# Reshaping an antibody against a DUF1905 protein

Our target is a DUF1905 domain-containing protein from Microbacterium: MADPRLEVYRRDQVYPVRMIIEFDGDVFRWDAREDSAWFFTAVPPELSEEIREIPRPYRGFGSVRVRAQIGGSEWSTSIFPGSSGSYVLPLKKKVRDAESLVEGGPVSVRLEVLDG

Our starting antibody Fv, numbered sequentially along each chain: VH: DVQLQESGPSLVKPSQTLSLTCSVTGDEESKLGASWIRKFPGNRLEYMGYVFLDGSTKYNPSLKSRISITRDTSKNQYYLDLNSVTTEDTATYYCANNEYEYWGQGTLVTVSA VL: DIVLTQSPATLSVTPGNSVSLSCRASQSINNFLHWYQQKSHESPRLLIKAASTLESGIPSRFSGSGSGTDFTLSINSVETEDFGMYFCQQLRKFPPTFGGGTKLEIK

A model of the two together, with the target as the first chain:
Amino acid sequence: MADPRLEVYRRDQVYPVRMIIEFDGDVFRWDAREDSAWFFTAVPPELSEEIREIPRPYRGFGSVRVRAQIGGSEWSTSIFPGSSGSYVLPLKKKVRDAESLVEGGPVSVRLEVLDG
Amino acid sequence: DVQLQESGPSLVKPSQTLSLTCSVTGDEESKLGASWIRKFPGNRLEYMGYVFLDGSTKYNPSLKSRISITRDTSKNQYYLDLNSVTTEDTATYYCANNEYEYWGQGTLVTVSA
Amino acid sequence: DIVLTQSPATLSVTPGNSVSLSCRASQSINNFLHWYQQKSHESPRLLIKAASTLESGIPSRFSGSGSGTDFTLSINSVETEDFGMYFCQQLRKFPPTFGGGTKLEIK
């Protein structure tokens, strides 16, 4: 019930304030080919829209730098807008192994959006 | 431990398609896509576009429909095709990762009859 | 496209002295600007992110400042390995455009 509060990013000014979001999602494989090892979870659409409105540098793949936390794992990475428009978080093997994440299974994610 | 390397022909004739490959080794995050950037004679750099792992792309409007960037995720390779080249496409071509921390060494492509 | 104008085109300096390189944007880009070094026969090397953030592994004699339209790369006590080309890149709007470069050469 009680969770870390989301800090609202001020869109009309450049501030060092960072947005923190938490969500539950599913682990999915993006590529239909069965030999693919790439797994993701999607940031909910409403949160994706809020992230999209933050003025940030346009990185190579349109990505947003984040500090991600799943269970006991915490690392710096990026989320990507992908073809669906919702941001996706890549779930690297080290994290999937450490947190026992499996395709189709649940994942609870905390993201801190960074100004990159 | 992250490395990108460009490969392909060094000479292409006008009106043909310039085709290059970017090969990536290293950690998983470095293999999520690639950007292509070129440097013309005279030190002018131009961002060309990118491909992300899911196949989505974004291209510099200056290249319009001449450019195609694709990938093969099983090989960690990212491909640049530039159609209908002219001598003005003579440049050193680089691939780079998402945050521009790692660049390939570059490959010079000369477009000449 | 956003145009970045770098000046001077060439800057001659004696090692040990300090220099400042300018990058001016045609419109505000907030602090969304990177600085790169490129030596002969090498790839660009990222030095400074977001106008002022030093990239890991870059010597502390490099620093960046500015926001909006006027940006500066400063090198305190230039060393012989610092000679080469320097480029700025804006990341405010796609496509991320580059400046024309400043050549830093030995005086």
């Amino acid at each position: 019930m009680a969770d870390p509060r989301l800090e609202v990013y001020r869109r009309d000014q450049v501030y060092p304030v960072r947005m923190i979001i938490e969500f539950d999602g599913d682990v999915f494989r993006w590529d239909a080919r069965e030999d693919s090892a790439w797994f993701f979870t999607a940031v909910p659409p409403e949160l994706s829209e809020e992230i999209r409105e933050i003025p940030r540098p346009y990185r190579g793949f349109g990505s947003v730098r984040v500090r991600a936390q799943i269970g006991g794992s915490e690392w710096s990475t990026s989320i990507f807008p992908g073809s669906s428009g919702s941001y996706v978080l890549p779930l690297k093997k080290k994290v999937r192994d450490a947190e026992s994440l499996v395709e189709g299974g649940p994942v609870s994610v905390r993201l801190e959006v960074l100004d990159g | 431990d992250v490395q990108l390397q460009e490969s392909g022909p060094s000479l292409v004739k006008p009106s043909q398609t310039l085709s290059l490959t970017c090969s990536v080794t290293g950690d998983e995050e470095s293999k999520l896509g690639a950007s292509w950037i070129r440097k013309f004679p005279g030190n002018r750099l131009e961002y060309m576009g990118y491909v992300f792992l899911d196949g989505s792309t974004k291209y510099n409007p200056s290249l319009k429909s001449r450019i195609s960037i694709t990938r093969d995720t099983s090989k960690n390779q990212y491909y640049l095709d530039l159609n209908s080249v002219t001598t003005e496409d003579t440049a050193t071509y680089y691939c780079a990762n998402n945050e521009y921390e790692y660049w390939g060494q570059g490959t010079l492509v000369t477009v000449s009859a | 496209d956003i145009v970045l104008t770098q000046s001077p085109a060439t800057l001659s300096v004696t090692p040990g002295n300090s220099v400042s390189l300018s990058c001016r944007a045609s419109q505000s880009i907030n602090n969304f600007l990177h600085w790169y070094q490129q030596k002969s026969h090498e790839s660009p090397r990222l030095l400074i992110k977001a106008a002022s953030t030093l990239e890991s592994g870059i010597p502390s004699r490099f620093s960046g400042s500015g926001s909006g339209t006027d940006f500066t790369l400063s090198i305190n006590s230039v060393e012989t390995e610092d000679f080469g080309m320097y480029f700025c890149q804006q990341l405010r709007k796609f496509p991320p455009t580059f400046g024309g470069g400043t050549k830093l050469e030995i005086k």

Every structure and outcome here reflects how a prediction model sees the interface, not a laboratory measurement.

## The heavy loops and the aromatic patch

We begin with heavy L53F, in CDR-H2, which is predicted to weaken binding. Leucine lies against target W30, W38 and F40. Phenylalanine keeps the tryptophans but loses F40, perhaps because a flat ring fits less well among these aromatics.

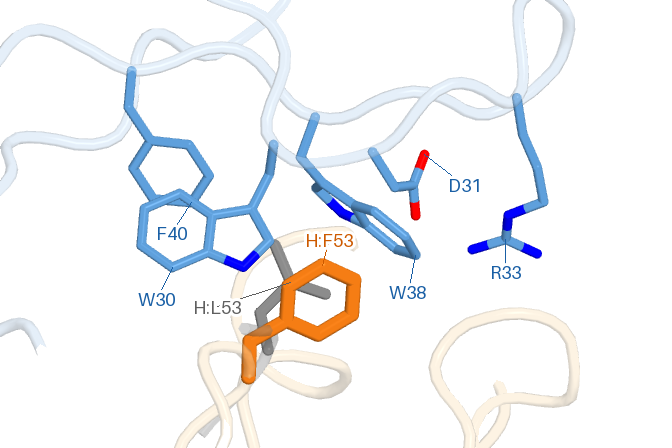
Heavy L53F near target W30, W38 and F40, with the old side chain gray, the new one orange and the target blue. Only one of the repeated predictions is pictured each time, with dashes for its possible hydrogen bonds; the text goes by what most predictions agree on, which may be fewer bonds.

Next is heavy E28I+D54F, and the result is less likely to bind, by the model. In CDR-H1, isoleucine still touches target W38 but gives up glutamate's contact with K92 and its hydrogen bond to the K93 backbone. At heavy 54, phenylalanine reaches target F40 and V88 but drops the bond to the S83 backbone. Either polar loss could be responsible.

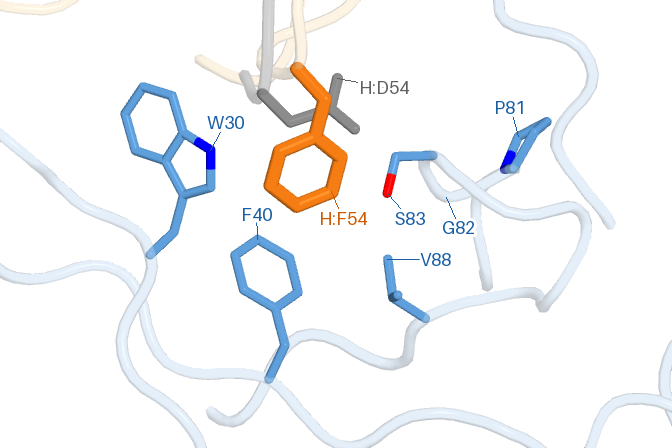
Heavy D54F with target W30, F40, S83 and V88.

## Around the target's P55–S63 loop

Light K49L, a framework substitution, is predicted to weaken binding. Lysine has no stable contact with the target, and leucine only grazes target R59, so the contacts offer little explanation.

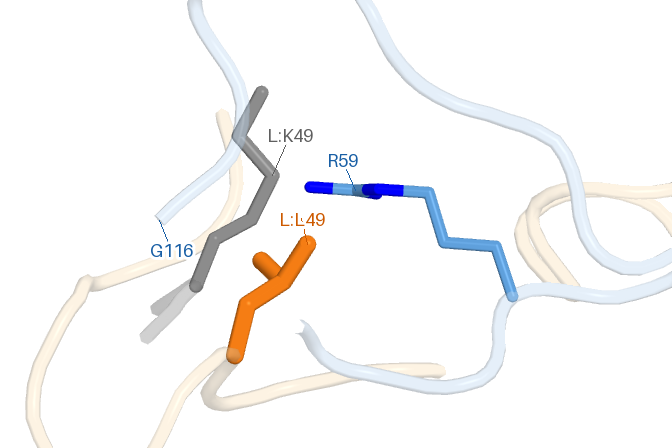
Light K49L with target R59 and G116.

With heavy Y50N, in CDR-H2, the antibody is far less likely to bind, by the model. Tyrosine rests against target G60 and F61, whereas the asparagine variant cannot be placed with confidence. Glycine leaves the backbone exposed, and a broad ring probably covers it better than a short amide can.

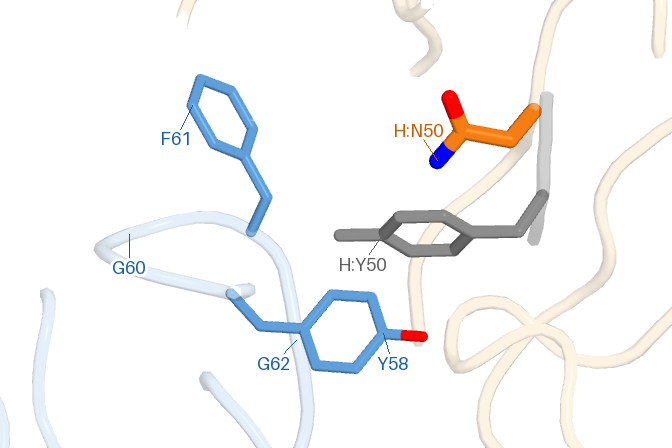
Heavy Y50N with target Y58, G60, F61 and G62.

Now take light L91I, in CDR-L3, which is predicted to strengthen binding. Both residues touch target P57 and form a backbone-to-backbone hydrogen bond with Y58, though isoleucine gives up packing against Y58. That alone does not explain the gain. However, heavy Y50 now hydrogen-bonds to target Y58 and the F61 backbone, so the loop may be seated better. This design becomes the template, our running best.

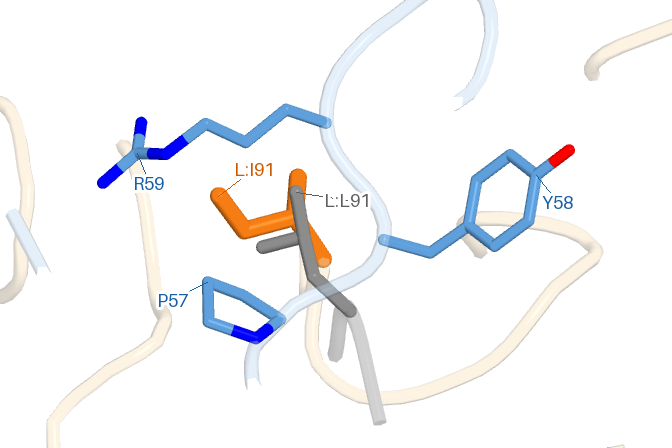
Light L91I with target P57, Y58 and R59.

Heavy Y100N, in CDR-H3, is predicted to weaken binding greatly. Tyrosine only brushes target G60, and asparagine has no lasting contact. Farther away, heavy E28 loses target K92 and heavy L32 loses target P90. The ring may therefore support the binding site more than its direct contact suggests.

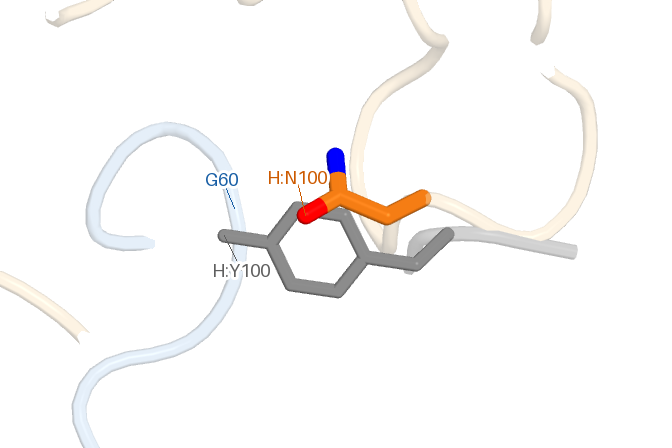
Heavy Y100N beside target G60.

## The rim and center of the aromatic patch

Heavy D54N makes the antibody less likely to bind, by the model. In the template, aspartate hydrogen-bonds to both the side chain and backbone of target S83. Asparagine stays against target W30 but bonds to the P81 backbone instead. Since the shapes are so similar, the carboxylate's hold on S83 seems to be what matters.

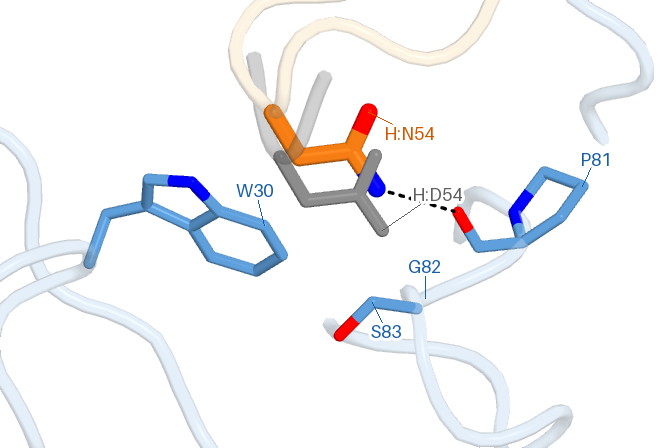
Heavy D54N with target W30, P81, G82 and S83.

The next round pairs heavy L32K with light F94L, and predicted binding weakens greatly. Heavy L32 sits among target W38, F80 and P90, while light F94 meets target Y58. The variant has no reliable pose. A charge in that hydrophobic cluster is a plausible cause, but the lost light-chain ring could also contribute.

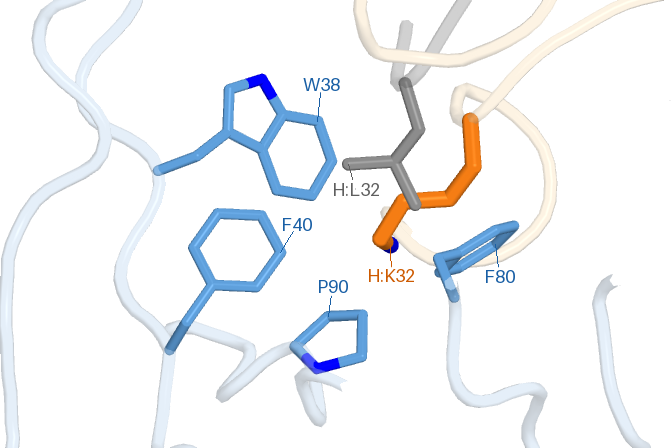
Heavy L32K with target W38, F40, F80 and P90.

Heavy K31H+Y50K is far less likely to bind, by the model. Heavy K31 touches target W38, and heavy Y50 spans target Y58, G60 and F61. Again, no trustworthy pose emerges. This agrees with the earlier sensitivity of heavy 50, although the histidine's effect cannot be separated out.

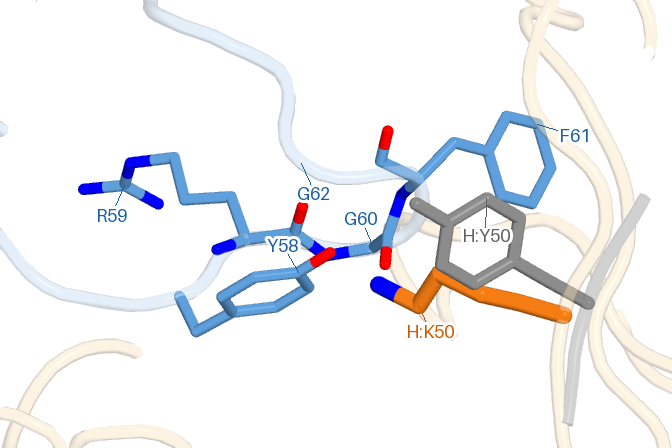
Heavy Y50K, laid onto the earlier design's pose, with target Y58, G60 and F61.

For heavy F52I + light F94H, the prediction is much weaker binding. Heavy F52, in CDR-H2, contacts target F80 and V88, but isoleucine meets F61 instead. Histidine keeps the light-chain contact with target Y58, while heavy E28 loses target K92 and K93. The shorter isoleucine may leave the patch underfilled, though both substitutions could matter.

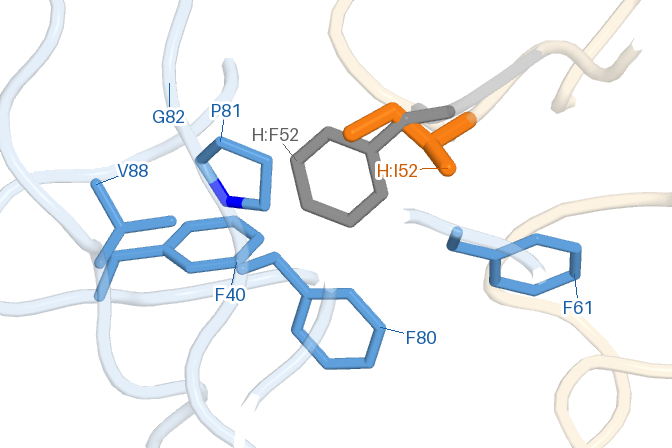
Heavy F52I with target F40, F61, F80 and V88.

Heavy D54Y+K58E is predicted to weaken binding sharply. Tyrosine spreads across target F28, W30, F40 and V88 but abandons S83. At heavy 58, in CDR-H2, glutamate replaces lysine's packing against target Y58 with a hydrogen bond, and heavy Y50 loses its own bond to that residue. The added hydrophobic contact apparently cannot offset these changes.

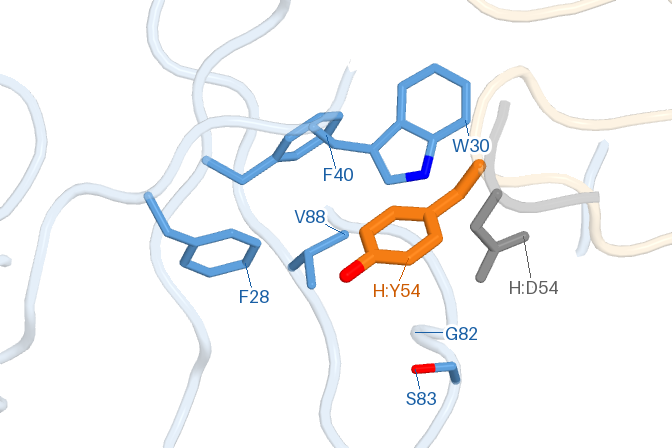
Heavy D54Y with target F28, W30, F40, S83 and V88.

## The CDR3 loops and their neighbors

Heavy D54Y+N98Y leaves the antibody far less likely to bind, by the model. Heavy 54 again loses target S83. In CDR-H3, asparagine hydrogen-bonds to target S63 and the F61 backbone. Its replacement covers more surface but bonds to target S78 and the G60 backbone instead. Both positions trade their polar partners for bulk, and we cannot divide the blame.

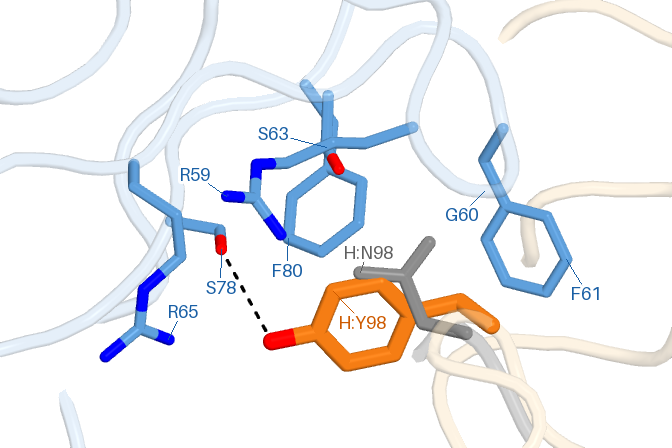
Heavy N98Y with target G60, F61, S63, S78 and F80.

Then comes heavy L53I + light R92W, predicted to strengthen binding. Isoleucine releases target W30 but keeps W38 and F40. In CDR-L3, arginine only skims the target loop, whereas tryptophan lies along P55, R56 and P57 and gains a backbone hydrogen bond with Y58. Its ring suits a proline-rich surface, and the substitution removes a positive charge near target R56. Heavy E29 also swaps its bond to target T77 for a salt bridge with K92. Neither substitution is tested alone, and both enter the template.

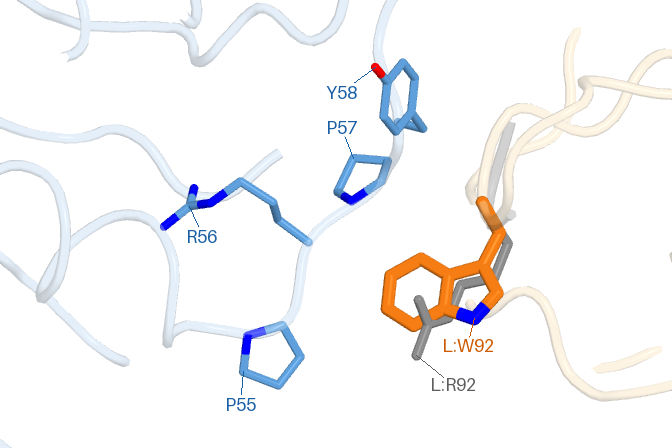
Light R92W with target P55, R56, P57 and Y58.

Heavy N98I + light F32Y is far less likely to bind, by the model. Isoleucine cannot make asparagine's side-chain bonds to target F61 and S63, and heavy Y50 loses its hydrogen bonds too. In CDR-L1, tyrosine keeps target P57 but exchanges G116 for R56. The disrupted polar network is a likely cause, though the light substitution may share in it.

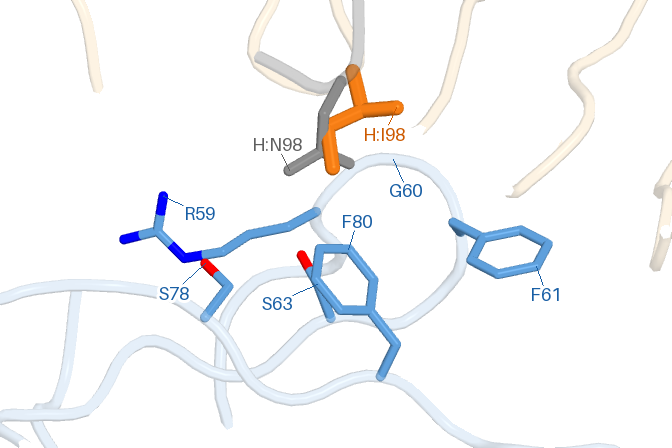
Heavy N98I with target G60, F61, S63 and F80.

Light F94Y leaves predicted binding about the same, and the template stands. Either ring contacts target Y58. Heavy E29 returns from target K92 to T77, and light W92 loses its backbone bond, which suggests that neither that salt bridge nor that bond is essential.

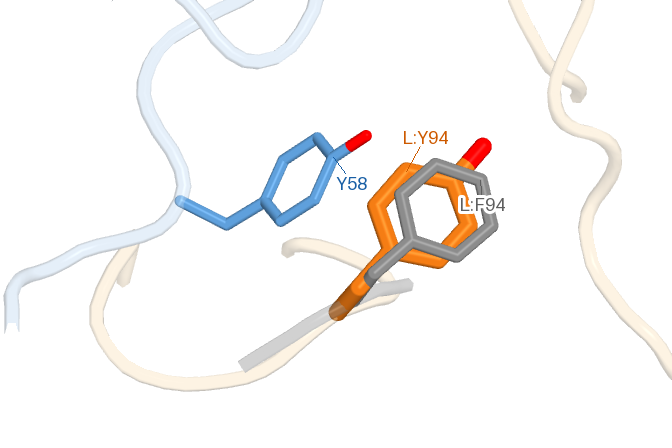
Light F94Y beside target Y58.

Heavy F52L + light I91L is predicted to weaken binding greatly. Leucine at heavy 52 leaves target F40, F80 and V88 for F61, much as isoleucine did. The light substitution restores packing against target Y58 but undoes an earlier gain. That reversal probably accounts for part of the drop, with the missing heavy-chain ring adding to it.

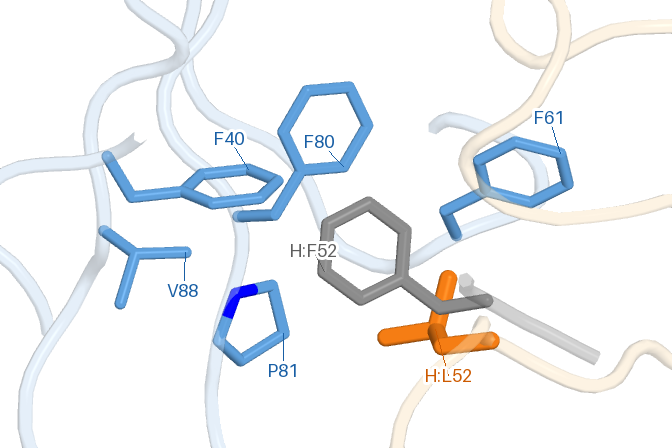
Heavy F52L with target F40, F61, F80 and V88.

## What this target asks of a binder

The best design carries heavy L53I and light L91I+R92W. It has a confidently modelled interface and is far more likely to bind than the start, by the model.

Its sequence is: VH: DVQLQESGPSLVKPSQTLSLTCSVTGDEESKLGASWIRKFPGNRLEYMGYVFIDGSTKYNPSLKSRISITRDTSKNQYYLDLNSVTTEDTATYYCANNEYEYWGQGTLVTVSA VL: DIVLTQSPATLSVTPGNSVSLSCRASQSINNFLHWYQQKSHESPRLLIKAASTLESGIPSRFSGSGSGTDFTLSINSVETEDFGMYFCQQIWKFPPTFGGGTKLEIK

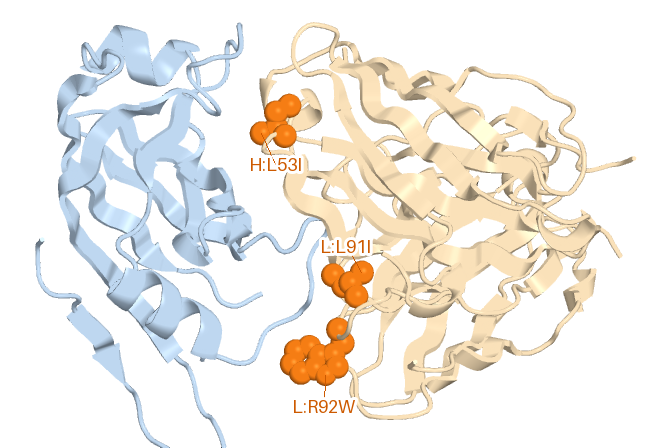
The final complex, with the target pale blue, the binder pale orange and side chains that differ from the start as orange spheres.

On the patch formed by target W38, F40, F80, V88 and P90, the predictions favor hydrophobic side chains of particular shapes: leucine at heavy 32, phenylalanine at heavy 52 and isoleucine at heavy 53. At its rim they favor acids, with heavy D54 holding target S83 and heavy E28 beside target K92 and K93.

Along the target's P55–S63 loop, they favor tyrosine at heavy 50 and 100, asparagine at heavy 98, isoleucine at light 91, tryptophan at light 92, and phenylalanine or tyrosine at light 94. The evidence is clearest for heavy 50, 54 and 100 and light 91, where single substitutions show the preference. Most of the other preferences rest on paired changes.

The predictions argue against shrinking the heavy-chain rings, putting charge into the hydrophobic patch, or replacing well-placed hydrogen bonds with bulk. On this target, covering more surface does not by itself improve predicted binding.